Engineer: The target is an N-acetyltransferase from Paenibacillus, and the sequence may cover only one domain of it.
Target sequence: MYVCRPATRDDFPIVAAFPQSEDELFFMFPSADYPLRAEQLEANARDRLFPTVVTDDAGAVAGYANIYGYTEGSHCSLGNVIVSPDHRGRGAARFLIETMIAKARDELRVPRLVLTCHHPNTRGMLFYDKLGFKPFGLKKITNRRGDVIVGILFEMHLHERI
Starting binder design: MRAIRADPVLTARLASGRVFELVPDESDPDELLVAEDGRYRPFADLSPADKREVLDEILDRARAAAR

Predicted complex (target, then binder):
């Protein structure tokens, strides 16, 4: 059983430990330095909407996400998605992203939620596909080593629930 | 003038037998070029049908890799 709540300051040190490699950090937070420090994540969260954690039955933090790029009446973007290594493949990510979809639809009232998934992140692409996101574009991304990576742009069209 | 080519970042081999190669555009920081039969053009300039085929092949490759 998972529950979502707003992220608090004490959550950021926990979430900062979730990326297990430079690649995982890049997929989650491309501009951050590896290893991720709580201060980097907290500073980033100040400029984001709905910094949100998902917790398990015991209250353990299992995942984190936020929203950015809000354009009234148009769209917003899902950002900084990461799940604890201990909770991967157990429904935490689905519960978290379904919560973020509802925030975009019901609180921000945008018709469209967008995200970027890097092409080497095959598990991420399949996850978003299963949730009903559809790819609609590509962009060039350069990682910290100077490698060119394809960013796959995904979208979900949102229906208002009244 | 286009003698220097970057290696493709990704190759999409469509069911039709067509092959698209995605390469970086050195002149545009946000643009990827699509190469087909030695001809280059921005991904944005592909027809909607061709864009969909490329994107679908990228997802199909991800599905195959997950096995």
The structures and outcomes discussed here are all computed: they give a model's view of the interface, not a laboratory result. The first substitution is Asp56→Ala, on the binder's helix 1. Is binding to the target diminished in this design?

Analyst: No, predicted binding is undiminished, and the reference stays as it is. Asp56 has no steady contact with the target, and neither does the alanine that replaces it. Removing a negative charge here probably matters little because the side chain has no partner across the interface.

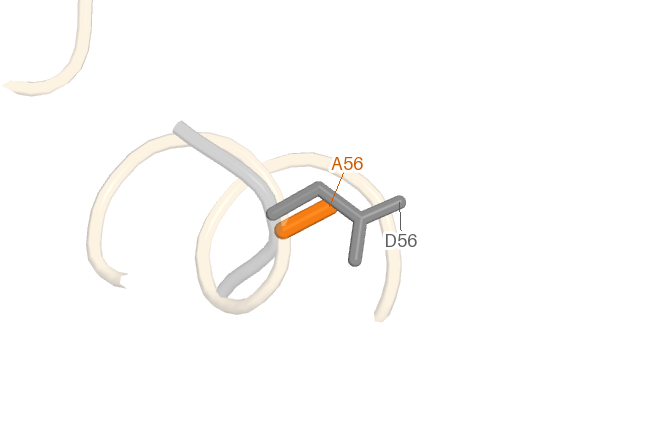
Close-up of Asp56→Ala, with the old side chain in gray, the new one in orange and target residues, wherever they appear in these close-ups, in blue; none is close enough to be drawn here. Here and below, any dashes link polar atoms that lie close in one sampled model; a bond that most other predictions lack is treated as absent in the text.

Engineer: Next is Pro29→Glu, in a loop of the binder. Is it a gain-of-affinity substitution?

Analyst: No, affinity is predicted to be about unchanged, so the reference keeps Pro29. The proline makes only marginal contact with the target's Lys140, whereas Glu29 forms a hydrogen bond to Lys140 through its own backbone. Elsewhere, the binder's Leu59 picks up the target's Met125 but lets go of Phe154, and Ile58 loses Met125. The new bond may simply be offset by these small shifts on the helix.

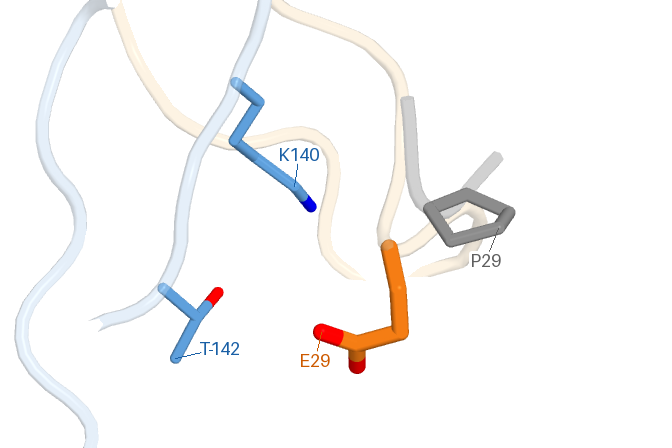
Close-up of Pro29→Glu, with the target's Lys140 and Thr142 drawn.

Engineer: Now Val34→Ile, on strand 3 of the binder. Is its effect on affinity positive, negative or null?

Analyst: Null, as far as the prediction goes, and Val34 stays in the reference. Neither valine nor isoleucine has a steady target contact at this position. The extra bulk of isoleucine likely goes unused because it meets nothing on the target.

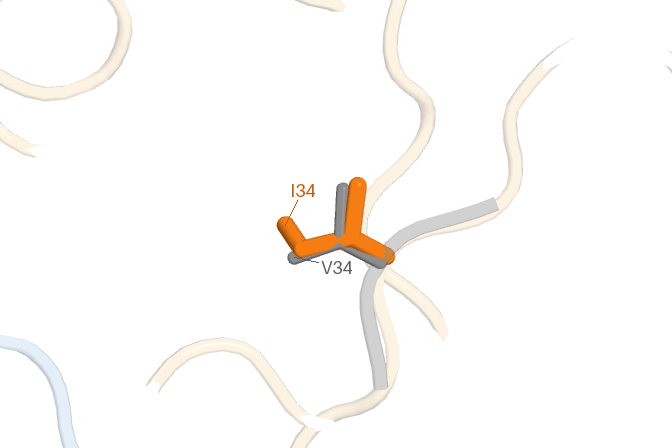
Close-up of Val34→Ile, with no target residue close enough to be drawn.

Engineer: Glu31→Arg comes next, in the loop before strand 3. Does it diminish binding to the target?

Analyst: No, predicted binding is enhanced, and Arg31 enters the reference. The side chain itself explains little: glutamate only grazes the target's Lys140, and so does arginine. What changes is next door, where the binder's Asp30 gains a backbone-to-backbone hydrogen bond with Lys140. That bond may contribute to the gain. Simple charge pairing does not account for it, since arginine and lysine are both positive.

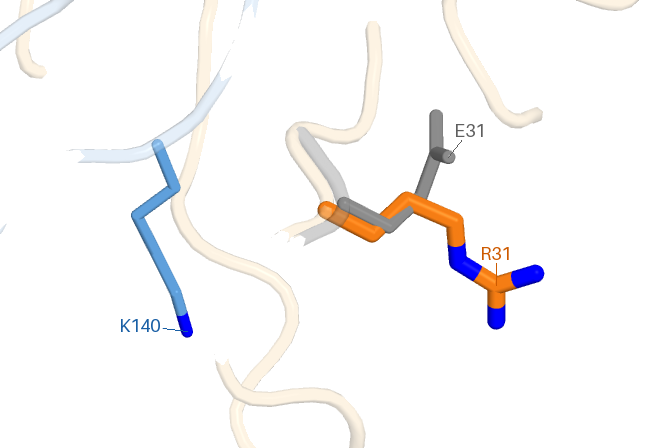
Close-up of Glu31→Arg, with the target's Lys140 drawn.

Engineer: With Arg31 in place, take Leu55→Val, on helix 1. Is this a gain-of-affinity substitution?

Analyst: No, it is predicted to reduce affinity by a large margin, so the reference keeps Leu55. The leucine lies against the target's Pro135, Phe136 and Leu138. Valine still reaches Pro135 and Leu138 but loses Phe136, and the binder's Ile58 also loses its contact with the target's Ile152. Valine's shorter side chain probably fills this greasy patch less well.

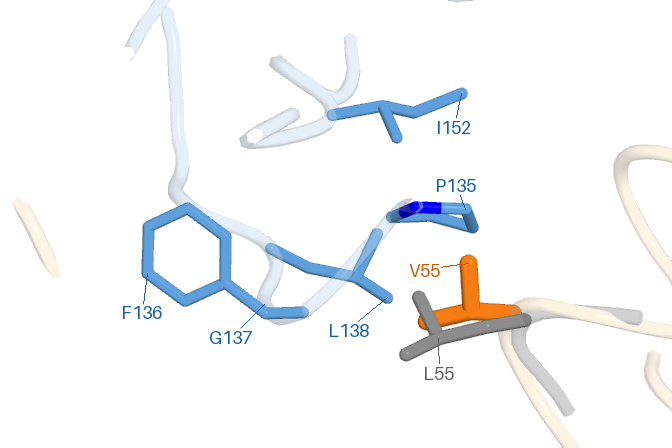
Close-up of Leu55→Val, with the target's Pro135, Phe136, Gly137, Leu138 and Ile152 drawn.

Engineer: At the other end of the binder, Leu10→Tyr on strand 1. Is the effect on affinity positive, negative or null?

Analyst: Positive, by prediction, and Tyr10 joins Arg31 in the reference. Leu10 touches the target's His119, and Tyr10 keeps that partner. The change has a cost nearby, as the binder's Val9 gives up contacts with the target's Ile149 and Val150. One plausible reason for the gain is that an aromatic ring suits the histidine's ring better than leucine does.

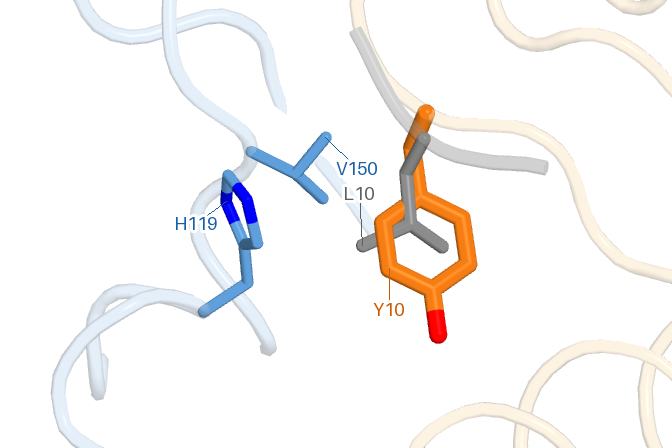
Close-up of Leu10→Tyr, with the target's His119 and Val150 drawn.

Engineer: On that new reference, consider Leu32→Asp, on strand 3. Is binding diminished?

Analyst: Yes, predicted binding is strongly diminished, and Leu32 remains. Leucine covers the target's Lys139, Lys140 and Val150. The aspartate side chain forms hydrogen bonds to the backbones of Lys139 and Lys140, but keeps side-chain packing only with Lys139. The binder's Asp28 and Asp30 also lose their hydrogen bonds with Lys140. A negative charge beside two lysines may look attractive, yet here it likely fails to repay the lost greasy contact.

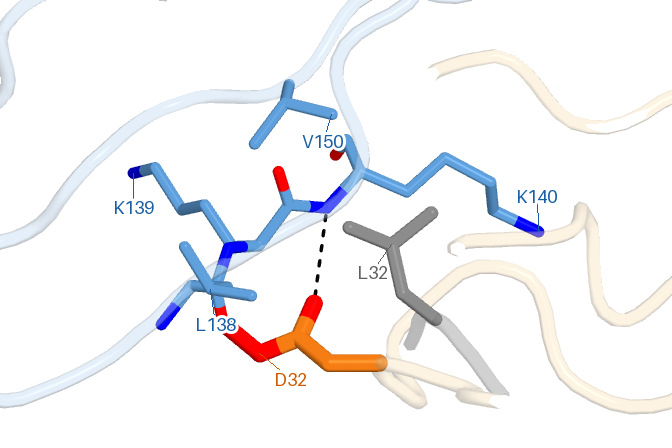
Close-up of Leu32→Asp, with the target's Leu138, Lys139, Lys140 and Val150 drawn.

Engineer: Back on helix 1, Ala62→Val. Is it a gain-of-affinity substitution?

Analyst: No, affinity is predicted to stay about the same, so the reference keeps Ala62. Alanine sits against the target's Thr122 and Leu126. Valine holds both and adds Met125, while the binder's Ala66 also comes to touch Leu126. The added contacts bring no predicted benefit, which suggests that extra greasy bulk alone is not what this position lacks.

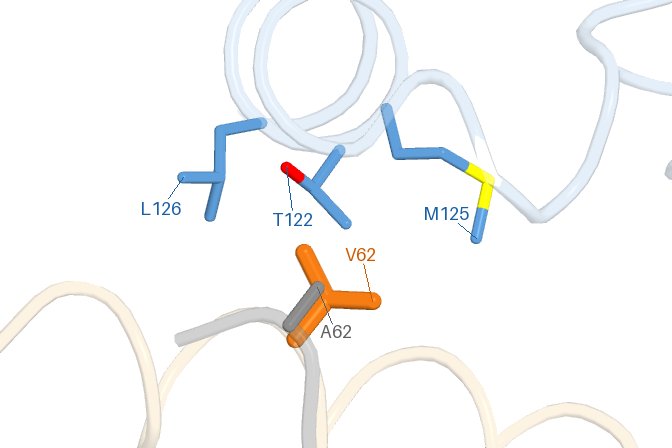
Close-up of Ala62→Val, with the target's Thr122, Met125 and Leu126 drawn.

Engineer: Position 32 again, this time with a milder change: Leu32→Val. Is the effect positive, negative or null?

Analyst: Negative, according to the prediction, so Leu32 stays. Valine keeps the target's Lys139 and Lys140 and gains Leu138, but loses Val150. Around it, the binder's Val9 gains Val150 and Pro24 gains Lys140, while Ile58 loses Leu138. Despite the added neighbors, the smaller side chain probably covers this patch less completely than leucine.

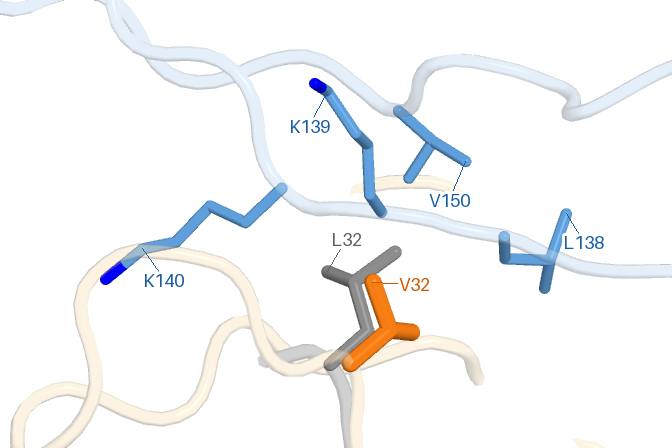
Close-up of Leu32→Val in the reference with Ala62, with the target's Leu138, Lys139, Lys140 and Val150 drawn.

Engineer: Phe43→Met is next, in a loop. Is binding to the target diminished?

Analyst: Yes, it is predicted to be diminished, and the reference keeps Phe43. The phenylalanine rests on the target's Gly137 and Leu138. Methionine retains Leu138 but not Gly137, and the binder's Leu22 loses Leu138 as well. Methionine is greasy too, so the loss may come from giving up the broad, flat ring.

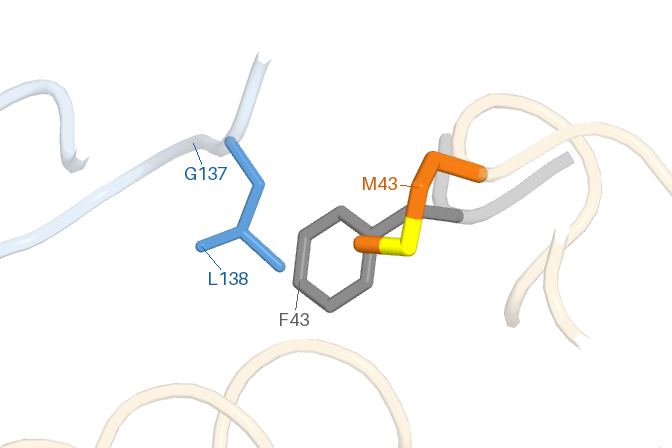
Close-up of Phe43→Met, with the target's Gly137 and Leu138 drawn.

Engineer: Now a polar choice on helix 1, Ala62→Thr. Is this a gain-of-affinity substitution?

Analyst: Yes, affinity is predicted to improve, and Thr62 joins Tyr10 and Arg31 in the reference. Thr62 touches the same target residues as alanine, Thr122 and Leu126. The binder's Leu32 gains Leu138, but Leu22 loses it, and Ile58 loses both Met125 and Leu138. The contacts therefore don't clearly explain the gain. Valine is close to threonine in size and leaves affinity level, so threonine's polarity may be what helps.

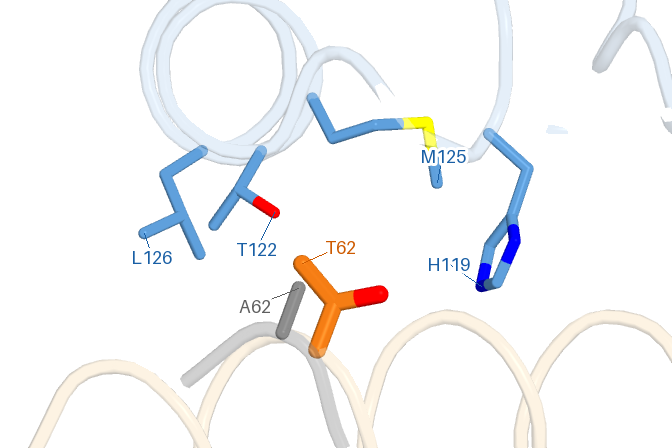
Close-up of Ala62→Thr, with the target's His119, Thr122, Met125 and Leu126 drawn.

Engineer: With Thr62 present, what about reversing strand 1, Tyr10→Leu? Is the effect positive, negative or null?

Analyst: Negative, and the predicted drop is large, so Tyr10 stays. Leu10 keeps the target's His119 and adds Val150, while the binder's Val9 regains Ile149 and Val150. The design thus falls well behind even as it gains greasy contacts. That fits the idea that the aromatic ring matters beside His119, though the contacts don't show why the drop is so large.

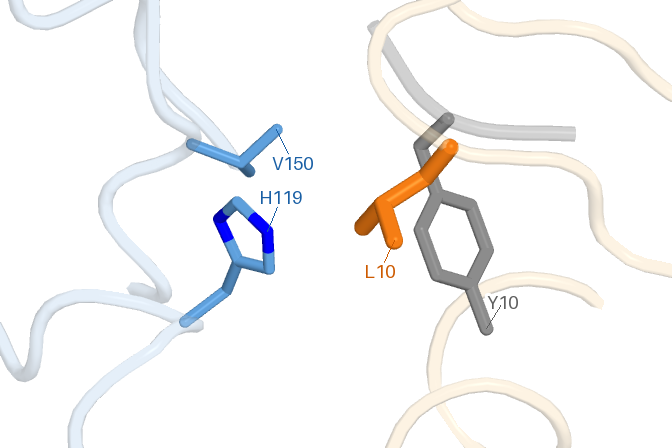
Close-up of Tyr10→Leu, with the target's His119 and Val150 drawn.

Engineer: Leu32→Val can also be asked again, now that Thr62 is in the reference. Is binding diminished?

Analyst: Yes, predicted binding is diminished here too, and Leu32 is retained. In this setting leucine reaches the target's Leu138, Lys139, Lys140 and Val150. Valine keeps the first three and loses Val150, with no other contact change. Valine's shorter reach is the likely reason, and the same contact is missing when valine is placed in the earlier reference.

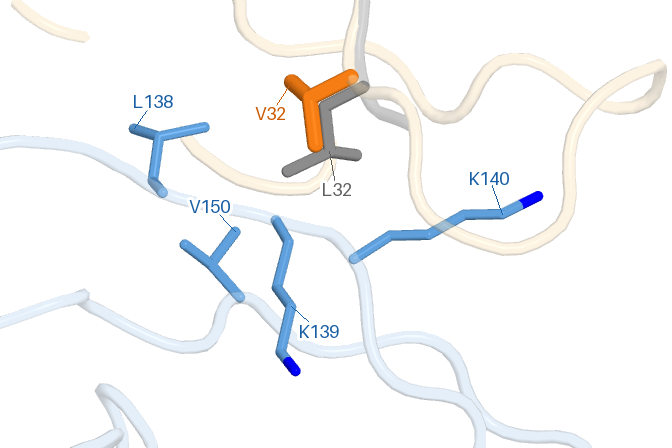
Close-up of Leu32→Val in the reference with Thr62, with the target's Leu138, Lys139, Lys140 and Val150 drawn.

Engineer: Asp30→Thr follows, in the loop that faces Lys140. Is it a gain-of-affinity substitution?

Analyst: No, affinity is predicted to be about unchanged, so Asp30 stays. Both residues make the same backbone-to-backbone hydrogen bond with the target's Lys140. Because that bond doesn't involve the side chain, losing the aspartate's charge probably costs little.

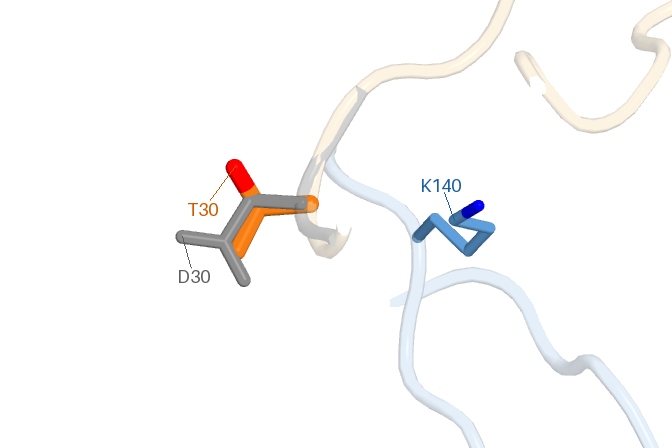
Close-up of Asp30→Thr, with the target's Lys140 drawn.

Engineer: Next, Val23→His, on strand 2. Is its effect on affinity positive, negative or null?

Analyst: Null, in the prediction, and the reference keeps Val23. Neither side chain has a steady target contact. The binder's Leu22 and Ile58 both gain the target's Leu138, yet the design comes out level. The likeliest reading is that position 23 lies outside the working surface, so its polarity has little direct bearing on binding.

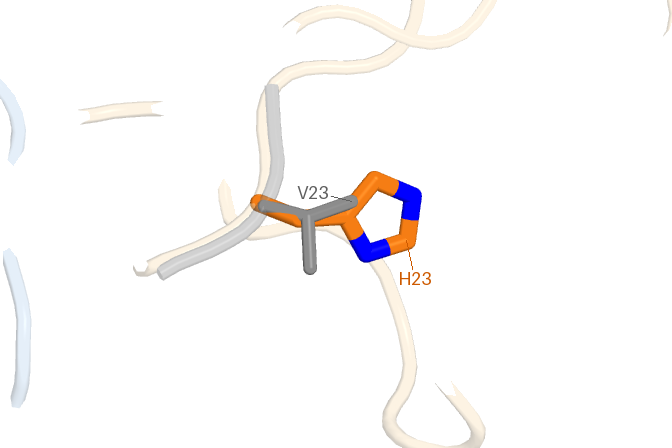
Close-up of Val23→His, with no target residue close enough to be drawn.

Engineer: Arg67→Ala, at the binder's C-terminal end. Is binding diminished?

Analyst: No, predicted binding is essentially undiminished, and Arg67 stays in the reference. The arginine has no steady contact with the target, and nor does alanine. Its positive charge seems to have no partner to lose.

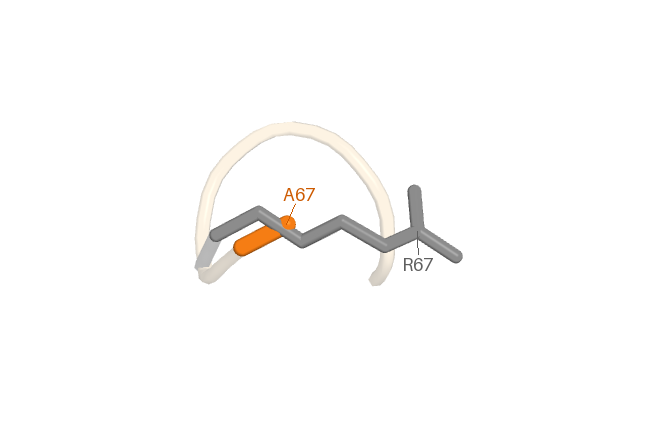
Close-up of Arg67→Ala, with no target residue close enough to be drawn.

Engineer: And Leu55→Tyr, returning to the middle of helix 1. Is it a gain-of-affinity substitution?

Analyst: No, affinity is predicted to hold about level, so Leu55 stays. Leucine now contacts the target's Pro135, Phe136 and Gly137. Tyrosine keeps all three, adds Leu138, and its side chain hydrogen-bonds to the backbones of Phe136 and Gly137. In exchange, the binder's Phe43 loses Gly137, and Ile58 swaps Ile152 for Leu138. Tyrosine is large enough to cover the patch, but its new bonds may be offset by those losses.

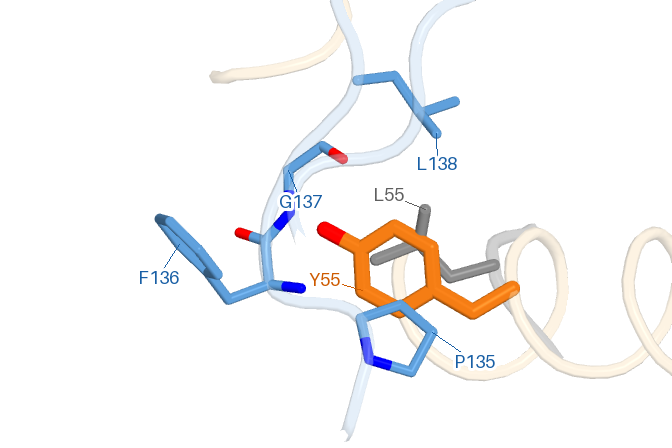
Close-up of Leu55→Tyr, with the target's Pro135, Phe136, Gly137 and Leu138 drawn.

Engineer: Which design stands as the overall best?

Analyst: It is the reference carrying Leu10→Tyr, Glu31→Arg and Ala62→Thr, and it is predicted to bind far better than the starting design.
Final design: MRAIRADPVYTARLASGRVFELVPDESDPDRLLVAEDGRYRPFADLSPADKREVLDEILDRTRAAAR

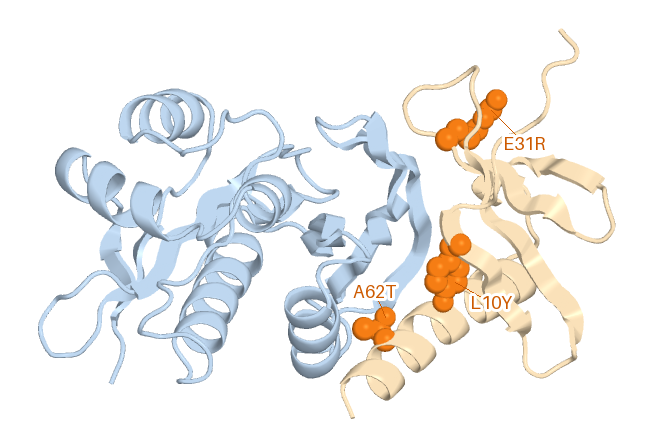
The whole final complex, with the target in pale blue, the binder in pale orange and the side chains that differ from the start as orange spheres.

Engineer: What, then, does this target want from a binder?

Analyst: The predictions favor greasy side chains of the right size over the target's strands. Position 32 needs leucine: valine is worse in both settings, and aspartate is far worse. Position 55 needs length or bulk, with leucine and tyrosine about level and valine far behind. At 43, phenylalanine is favored over methionine.

Beside His119, tyrosine at position 10 is favored over leucine in both directions of the exchange. On the helix, threonine at 62 is favored over alanine, while valine merely matches alanine. Arginine at 31 is favored over glutamate, but that rests on one comparison and its cause is unclear.

Lys140 is held largely through the backbones of Asp25, Asp28 and Asp30. Threonine serves as well as aspartate at 30, so loop shape may matter more there than side-chain charge. Arg63 forms a salt bridge with the target's Asp129, which makes it sensible to keep, though no substitution tests it.

Avoid trimming the side chains at 32 and 55, or burying a charge at 32. Don't expect much from positions 23, 34, 56 and 67, where the single change tried at each leaves predicted affinity about level. Nor is a longer list of contacts a reliable guide: Ala62→Val adds some without benefit, and Tyr10→Leu adds some while falling far behind.